The surface this binder covers on a CCL2-like lectin domain-containing protein from Pleurotus is a largely hydrophobic patch of strands, bordered by loops that offer basic side chains and exposed backbone.

Target sequence: MASTTSRSAMFNQGTYYIVNRMLSSSGQKLALTFNGENNTVTVTLINATNQAWAIRDYSDGKTQTVSPVSSPHLQIGMGSGVIKVLSPGGYVWTLRNTPSGATYVRSTIQDGDVTVFWGLPEAQVDQAVGFGKEAANGNQRWVMIPA

The starting design, a minibinder of 70 residues: DADKLIKSIEKILKKYAGQSPEVEKALKEFKILNAKVKAGNYTKAEYERFEKLQTFLDKAHIKQTLKDNQ

A model of the two together, with the target as the first chain:
Amino acid sequence: MASTTSRSAMFNQGTYYIVNRMLSSSGQKLALTFNGENNTVTVTLINATNQAWAIRDYSDGKTQTVSPVSSPHLQIGMGSGVIKVLSPGGYVWTLRNTPSGATYVRSTIQDGDVTVFWGLPEAQVDQAVGFGKEAANGNQRWVMIPA
Amino acid sequence: DADKLIKSIEKILKKYAGQSPEVEKALKEFKILNAKVKAGNYTKAEYERFEKLQTFLDKAHIKQTLKDNQ
Repeated sequence: MASTTSRSAMFNQGTYYIVNRMLSSSGQKLALTFNGENNTVTVTLINATNQAWAIRDYSDGKTQTVSPVSSPHLQIGMGSGVIKVLSPGGYVWTLRNTPSGATYVRSTIQDGDVTVFWGLPEAQVDQAVGFGKEAANGNQRWVMIPA
Repeated sequence: DADKLIKSIEKILKKYAGQSPEVEKALKEFKILNAKVKAGNYTKAEYERFEKLQTFLDKAHIKQTLKDNQ
């Protein structure tokens, strides 16, 4: 497990709180939050309610699904500029640990020719989680805590 | 955001004094490395250590927040 190479390792299956590395302006931790089917995923203050996510390996051995623990039949997929929780549709993501111990989540789709990463446009409570091209900042890095 | 994390961890350590010696040690080292990073006076190894300590402290902060909210 303790690799020092720049190559990222596939993320281990399990149940996690998924917390953005960026703090709010008041220094608060912002955790990925399930807001119901067909709704945008946001970050909110850590409170353990609707903030546990199941990460499961997909059959391709390379990608993973992300599901709310409270509704494990649903999956995180793509909305318009945001991620949303949707009925199953083969929505898969590439989750990888970095050497620092933080995790990124990126698309694996071939359309559009651009890899996009889960990220926060602003580090604030109730911020919709978006996706964009790779950037050299912490808003596309997540700290994973076993739930 | 290193400065905000330092302030948050210092608040936790003050509230729960003596209960997290490994966090206290990590914070002391992190503050030294943060000062080096801000000054642009750091090696590759120091920056890697800085980032690993940041993640460790992030996790400590999150775990304590979850405990406090139970």

Helix 3 of the binder lies across target strand residues Y17, V19, V143 and I145, and reaches R21, K29, I46 and S100 in the target's loops. The binder's N-terminal end meets target M22 and L23.

Each round mutates the parent, meaning the best binder so far. All structures and effects here are computed, by comparing predicted interfaces, and none is measured.

## Round 1: Positions 59 and 65

What happens when K59→I/T65→I puts two isoleucines on helix 3?

Result: The pair is predicted to stabilize the complex and is carried forward. Binder I59 rests on target V143 and I145, as the lysine did, while I65 keeps the threonine's contact with target I46 and adds K29. Nonpolar side chains probably suit this greasy surface better, though neither mutation can be credited alone.

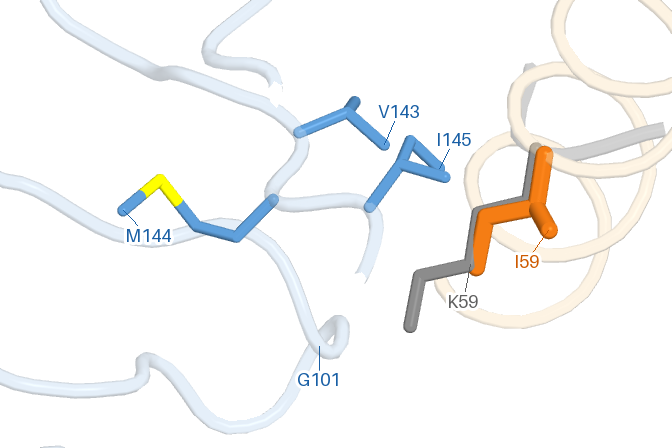
K59→I, with the old side chain in gray, the new in orange, and target residues including V143 and I145 in blue. The close-ups each come from a single predicted structure, whose polar contacts are dashed; the text counts only contacts that most of the models share.

## Round 2: Positions 1 and 4

How does the binder fare with D1→S/K4→Q, which removes two charges near its N-terminus?

Result: Predicted stability is about the same, so the parent stays. Binder S1 loses the aspartate's contact with target M22 and its hydrogen bond to the L23 backbone. Binder Q4 gives up packing against target L23 and S25 and shifts a backbone hydrogen bond from S24 to S25. These particular contacts seem dispensable.

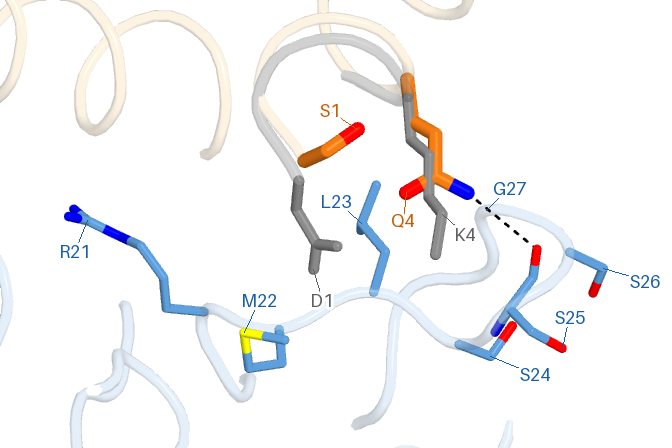
D1→S/K4→Q beside the target loop from R21 to G27.

## Round 3: Position 58

What does D58→H do in the middle of helix 3?

Result: It leaves the modelled stability essentially unchanged and is not kept. The aspartate forms salt bridges with target R21 and K29. Histidine instead lies against target R21 and L23 and hydrogen-bonds to K29, while binder T55 loses its bond to R21. The new contacts may offset the lost ones.

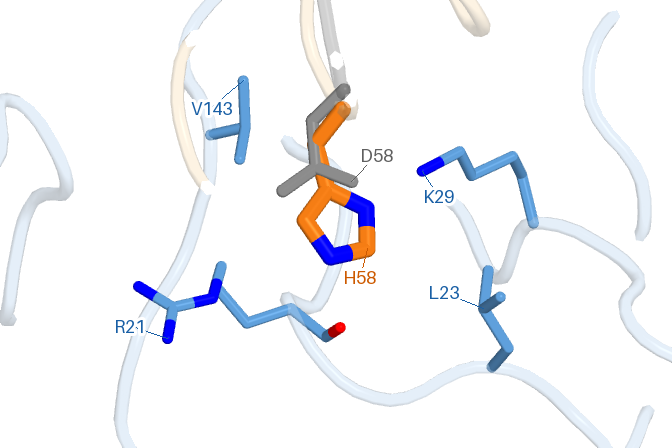
D58→H among target R21, L23, K29 and V143.

## Round 4: Position 5

Suppose L5→Y places an aromatic ring on helix 1. What follows?

Result: The mutation is predicted to destabilize the complex and is dropped. Tyrosine settles against target L23, which leucine only grazes, but binder D1 loses its hold on target M22 and L23, and binder K4 also leaves L23. The ring may gain its contact by displacing its neighbours.

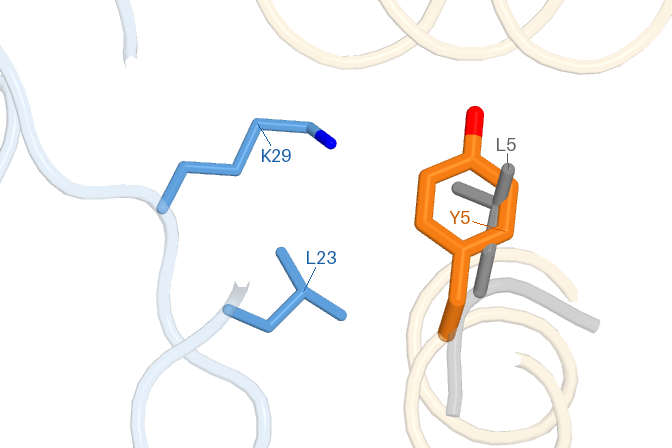
L5→Y next to target L23 and K29.

## Round 5: Position 54

And what of a tyrosine on helix 3, through Q54→Y?

Result: This one is predicted to stabilize the complex, and it joins the parent. Both side chains lean on target R21, but the arginine changes partners, gaining a salt bridge with binder E51 and losing its links to T55 and D58. Binder T55 also engages target S100 more fully as K52 lets go. A flat ring suits arginine's planar charged group and may favor this rearrangement.

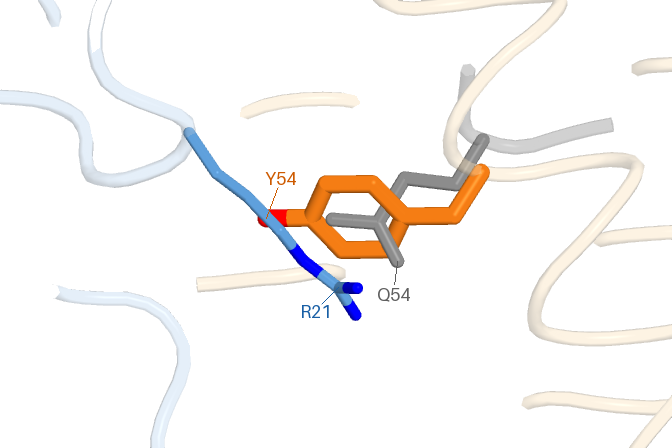
Q54→Y alongside target R21.

## Round 6: Positions 1 and 62

What should we expect from D1→Q/I62→W, at the N-terminus and on helix 3?

Result: The pair is predicted to destabilize the complex severely, and the parent stands. Binder I62 normally nestles among target V19, K29, I46, V143 and I145. The mutant cannot be placed reliably on the target, so its contacts are unknown. Tryptophan may be too large for that site, although it is not tested alone.

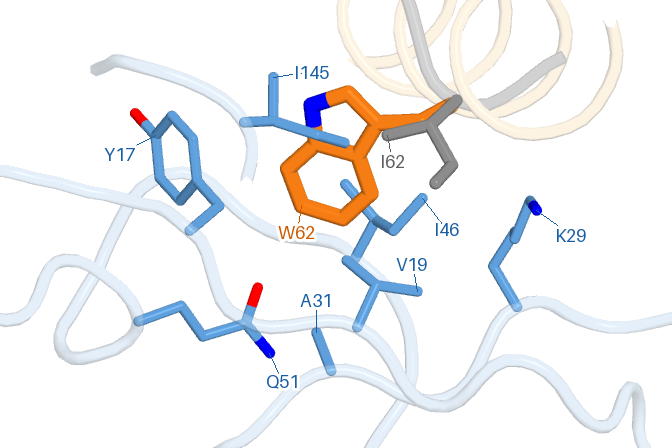
I62→W amid target residues including V19, K29, I46 and I145.

## Round 7: Positions 54 and 58

What if Y54→D/D58→L moves an acidic group one turn along helix 3?

Result: A large destabilization is predicted, and neither mutation is retained. Binder D54 forms a salt bridge with target R21, but the ring contact and binder E51's bridge disappear. Binder L58 touches target R21, K29 and V143 yet cannot pair with K29's charge. One new bridge apparently fails to repay these losses.

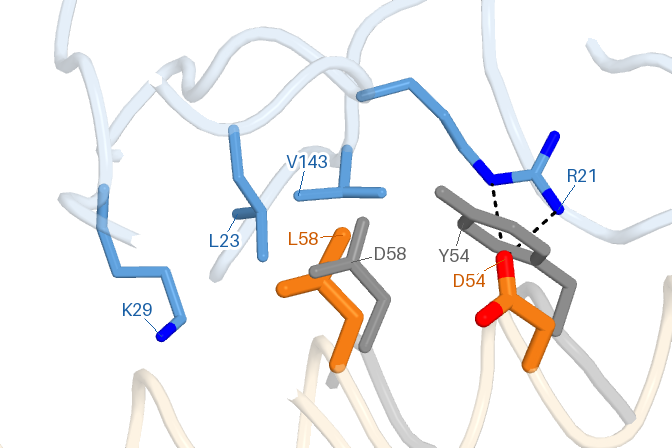
Y54→D/D58→L near target R21, L23, K29 and V143.

## Round 8: Positions 62 and 66

How do two small hydroxyl side chains, I62→T/L66→S, behave late in helix 3?

Result: They are predicted to destabilize the complex strongly and are discarded. Binder T62 hydrogen-bonds to target K29 but loses I46 and V143. Binder S66 scarcely reaches target I46, whereas leucine covers both it and Y17. Further hydrogen bonds to K29, from binder D58 and H61, seem a poor exchange for buried nonpolar surface.

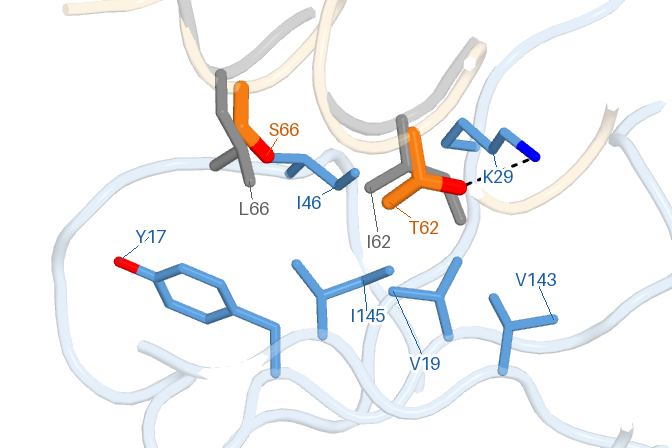
I62→T/L66→S facing target Y17, V19, K29, I46, V143 and I145.

## Round 9: Position 8

What comes of a long, charged side chain on helix 1, with S8→R?

Result: The complex is predicted to be about as stable as before, so the parent remains. Serine only brushes target G27, while arginine rests on it and hydrogen-bonds to the S26 and G27 backbone. Such peripheral bonds may gain little over bonds to water.

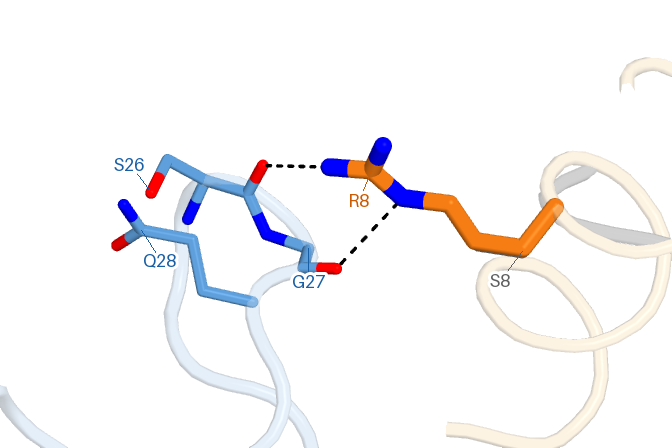
S8→R by target S26, G27 and Q28.

## Round 10: Positions 1 and 54

What is the effect of D1→N/Y54→F, which removes an N-terminal side-chain charge and a helix 3 hydroxyl?

Result: Together they are predicted to destabilize the complex greatly, and both are dropped. Binder N1 keeps the aspartate's contacts and adds a bond to the target R21 backbone, while binder F54 still lies on R21. That arginine returns to binder T55 and D58, and T55 loses a hydrogen bond to target S100. These contacts do not explain so large a loss.

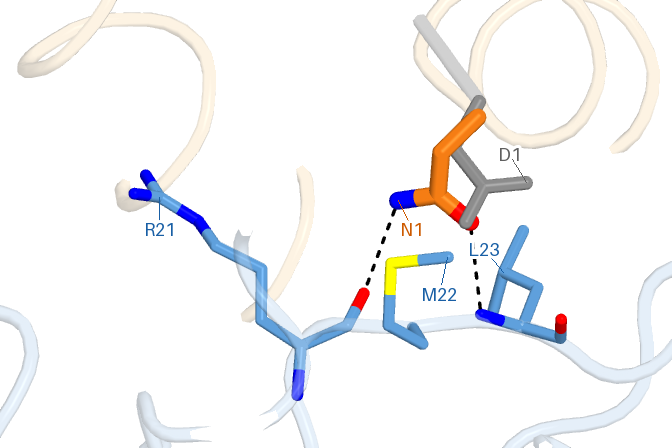
D1→N beside target R21, M22 and L23.

## Round 11: Positions 59 and 65

With Y54 now in the binder, what happens if I59→K/I65→T restores two starting residues?

Result: The reversal is predicted to destabilize the complex sharply, so the isoleucines stay. Binder K59 still meets target V143 and I145, while T65 keeps target I46 but loses K29. Similar contacts can hide different chemistry: lysine probably pays for bringing a charge to a nonpolar patch.

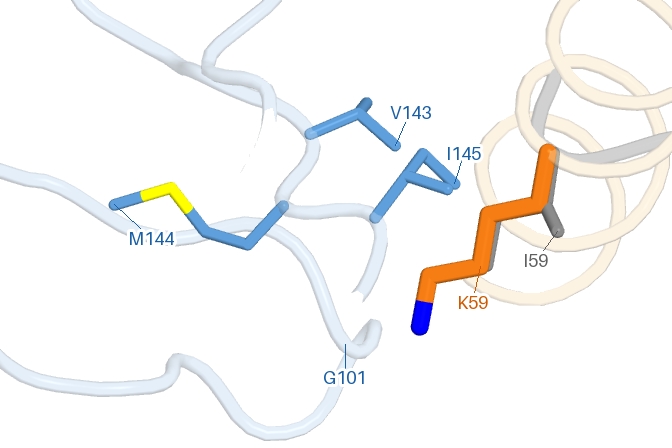
I59→K with target G101, V143, M144 and I145.

## Round 12: Position 49

Does it matter when R49→K exchanges one basic residue for another on helix 3?

Result: No appreciable change in stability is predicted, and the parent keeps its arginine. Neither side chain makes a lasting contact with the target and the charge is preserved, which likely explains the indifference.

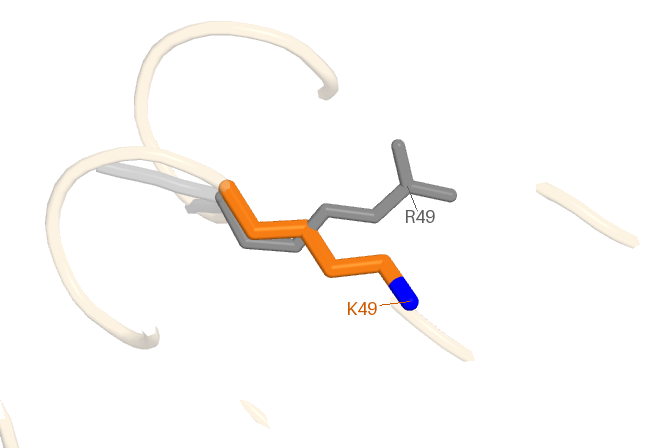
R49→K, with no target residue near enough to be drawn.

## Round 13: Positions 1, 51 and 59

Where does D1→Y/E51→N/I59→F lead, altering both the N-terminus and helix 3?

Result: It is predicted to destabilize the complex heavily and is set aside. Binder Y1 keeps target M22 but loses the L23 backbone bond. At binder position 51, a backbone hydrogen bond replaces the salt bridge to target R21. Binder F59 leaves target V143 and lies on I145 and P146. Any of these could contribute.

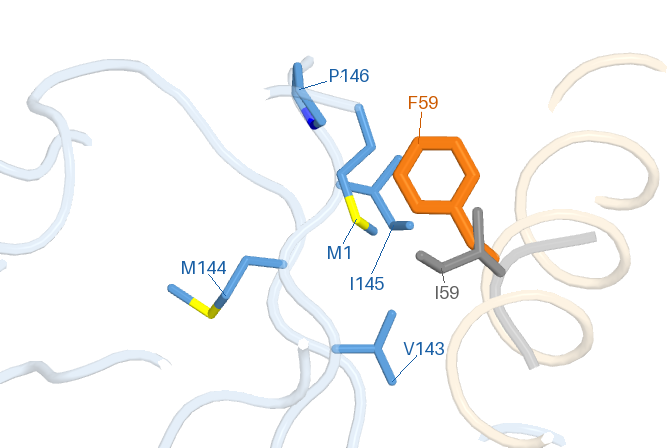
I59→F near target residues including V143, I145 and P146.

## Round 14: Positions 65 and 66

What does I65→T/L66→I do toward the end of helix 3?

Result: The prediction is a destabilized complex, so the parent is unchanged. Binder T65 loses target K29, and binder I66 retains target Y17 but loses I46. Leucine and isoleucine are the same size, so branching may matter here, though the two mutations are not separated.

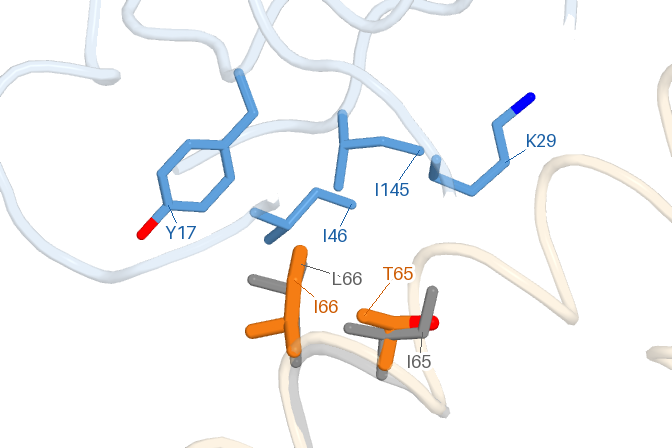
I65→T/L66→I opposite target Y17, K29, I46 and I145.

## Round 15: Positions 8, 32 and 61

How about one mutation in each helix, S8→R/I32→K/H61→L?

Result: The trio is predicted to stabilize the complex and gives the new parent. Binder L61 replaces histidine against target K29, while R8 bonds to the target G27 backbone. Binder position 32 has no persistent target contact before or after. Binder Y54 gains a bond to the target R21 backbone, and T55 loses one to target S100. Since S8→R alone is neutral, leucine against lysine's hydrocarbon stem is a plausible but unproven source of the gain.

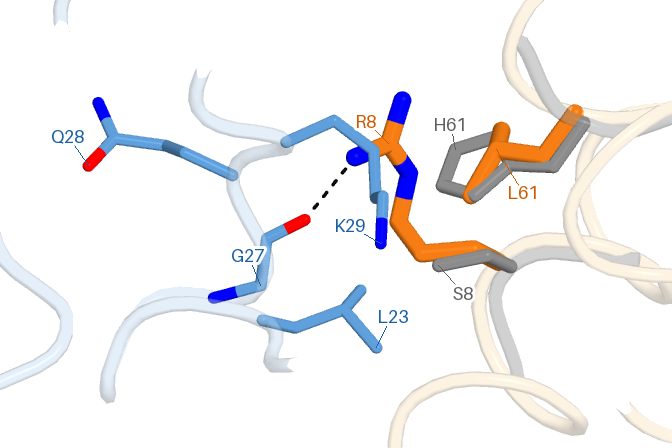
S8→R/H61→L with target L23, G27, Q28 and K29.

## Round 16: Positions 51 and 59

What would two aliphatic replacements on helix 3, E51→V/I59→L, bring?

Result: They are predicted to destabilize the complex substantially and are not adopted. Binder V51 touches target S100 but cannot form glutamate's salt bridge with R21. Binder L59 holds target I145 and loses V143. The same bridge and V143 contact vanish in round 13, suggesting that at least one matters.

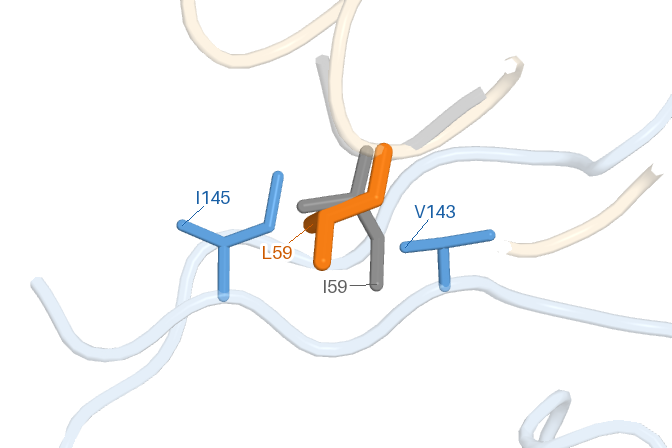
I59→L against target V143 and I145.

## Round 17: Position 69

What does N69→Y do at the far tip of helix 3?

Result: Computed stability holds about level, and the parent is retained. Both residues hydrogen-bond to the target I46 backbone, and tyrosine adds packing against I46 and N47. A helix end may be too exposed or mobile to profit from it.

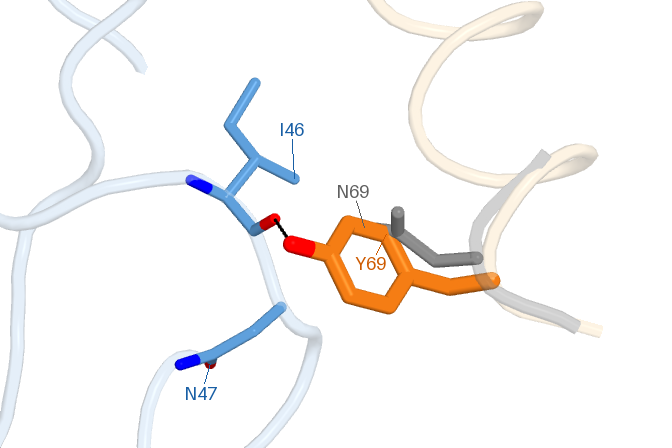
N69→Y next to target I46 and N47.

## Round 18: Positions 5, 58 and 61

What happens with L5→A/D58→N/L61→H, spread over helices 1 and 3?

Result: The combination is predicted to destabilize the complex markedly and is rejected. Binder N58 reduces the salt bridge with target K29 to a hydrogen bond, and binder H61 adds a hydrogen bond to that lysine. Binder A5, like leucine, only skims target L23, but binder K4 loses its contacts with L23 and S24. Weaker charge pairing and a looser grip on this loop may both contribute.

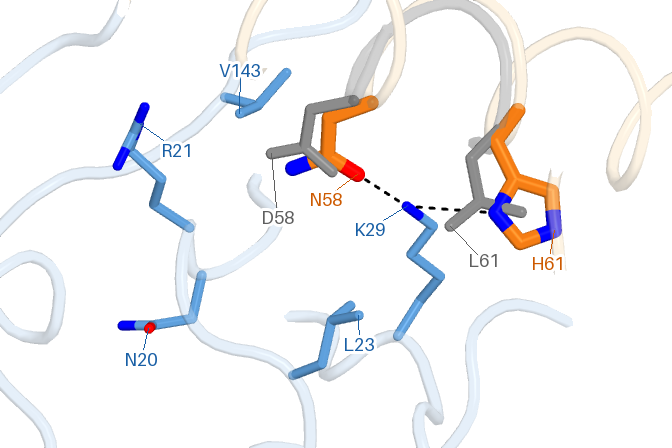
D58→N/L61→H among target residues including R21, K29 and V143.

## The design and its target

The best design is the parent from round 15, carrying S8→R/I32→K/Q54→Y/K59→I/H61→L/T65→I. Its complex is confidently modelled and predicted to be far more stable than the starting one.

Final sequence: DADKLIKRIEKILKKYAGQSPEVEKALKEFKKLNAKVKAGNYTKAEYERFEKLYTFLDIALIKQILKDNQ

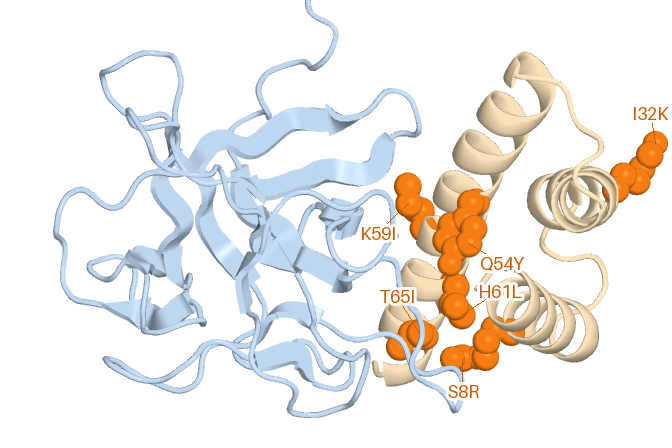
The whole final complex, with the target in pale blue, the binder in pale orange, and side chains that differ from the start as orange spheres.

The predictions favor a hydrophobic face on helix 3, with binder I59, I62, I65 and L66 covering target Y17, V19, I46, V143 and I145. Shape appears to count along with hydrophobicity: variants with polar, aromatic or differently branched residues here all fare worse, although each carries several mutations.

Around that core, they favor giving each basic target residue both an acidic partner and a packing partner: binder E51 and Y54 for target R21, and binder D58 and L61 for target K29. Histidine is tolerated at 58 in an earlier parent, so that charge may be replaceable. Binder T55 supplies a small polar link to the target S100 backbone.

Extra peripheral contacts at binder positions 8 and 69 bring no clear predicted gain by themselves. The changes to avoid, on these predictions, are a bulky ring at position 5, the loss of R21's partners, and any shrinking or crowding of the hydrophobic core around binder I62.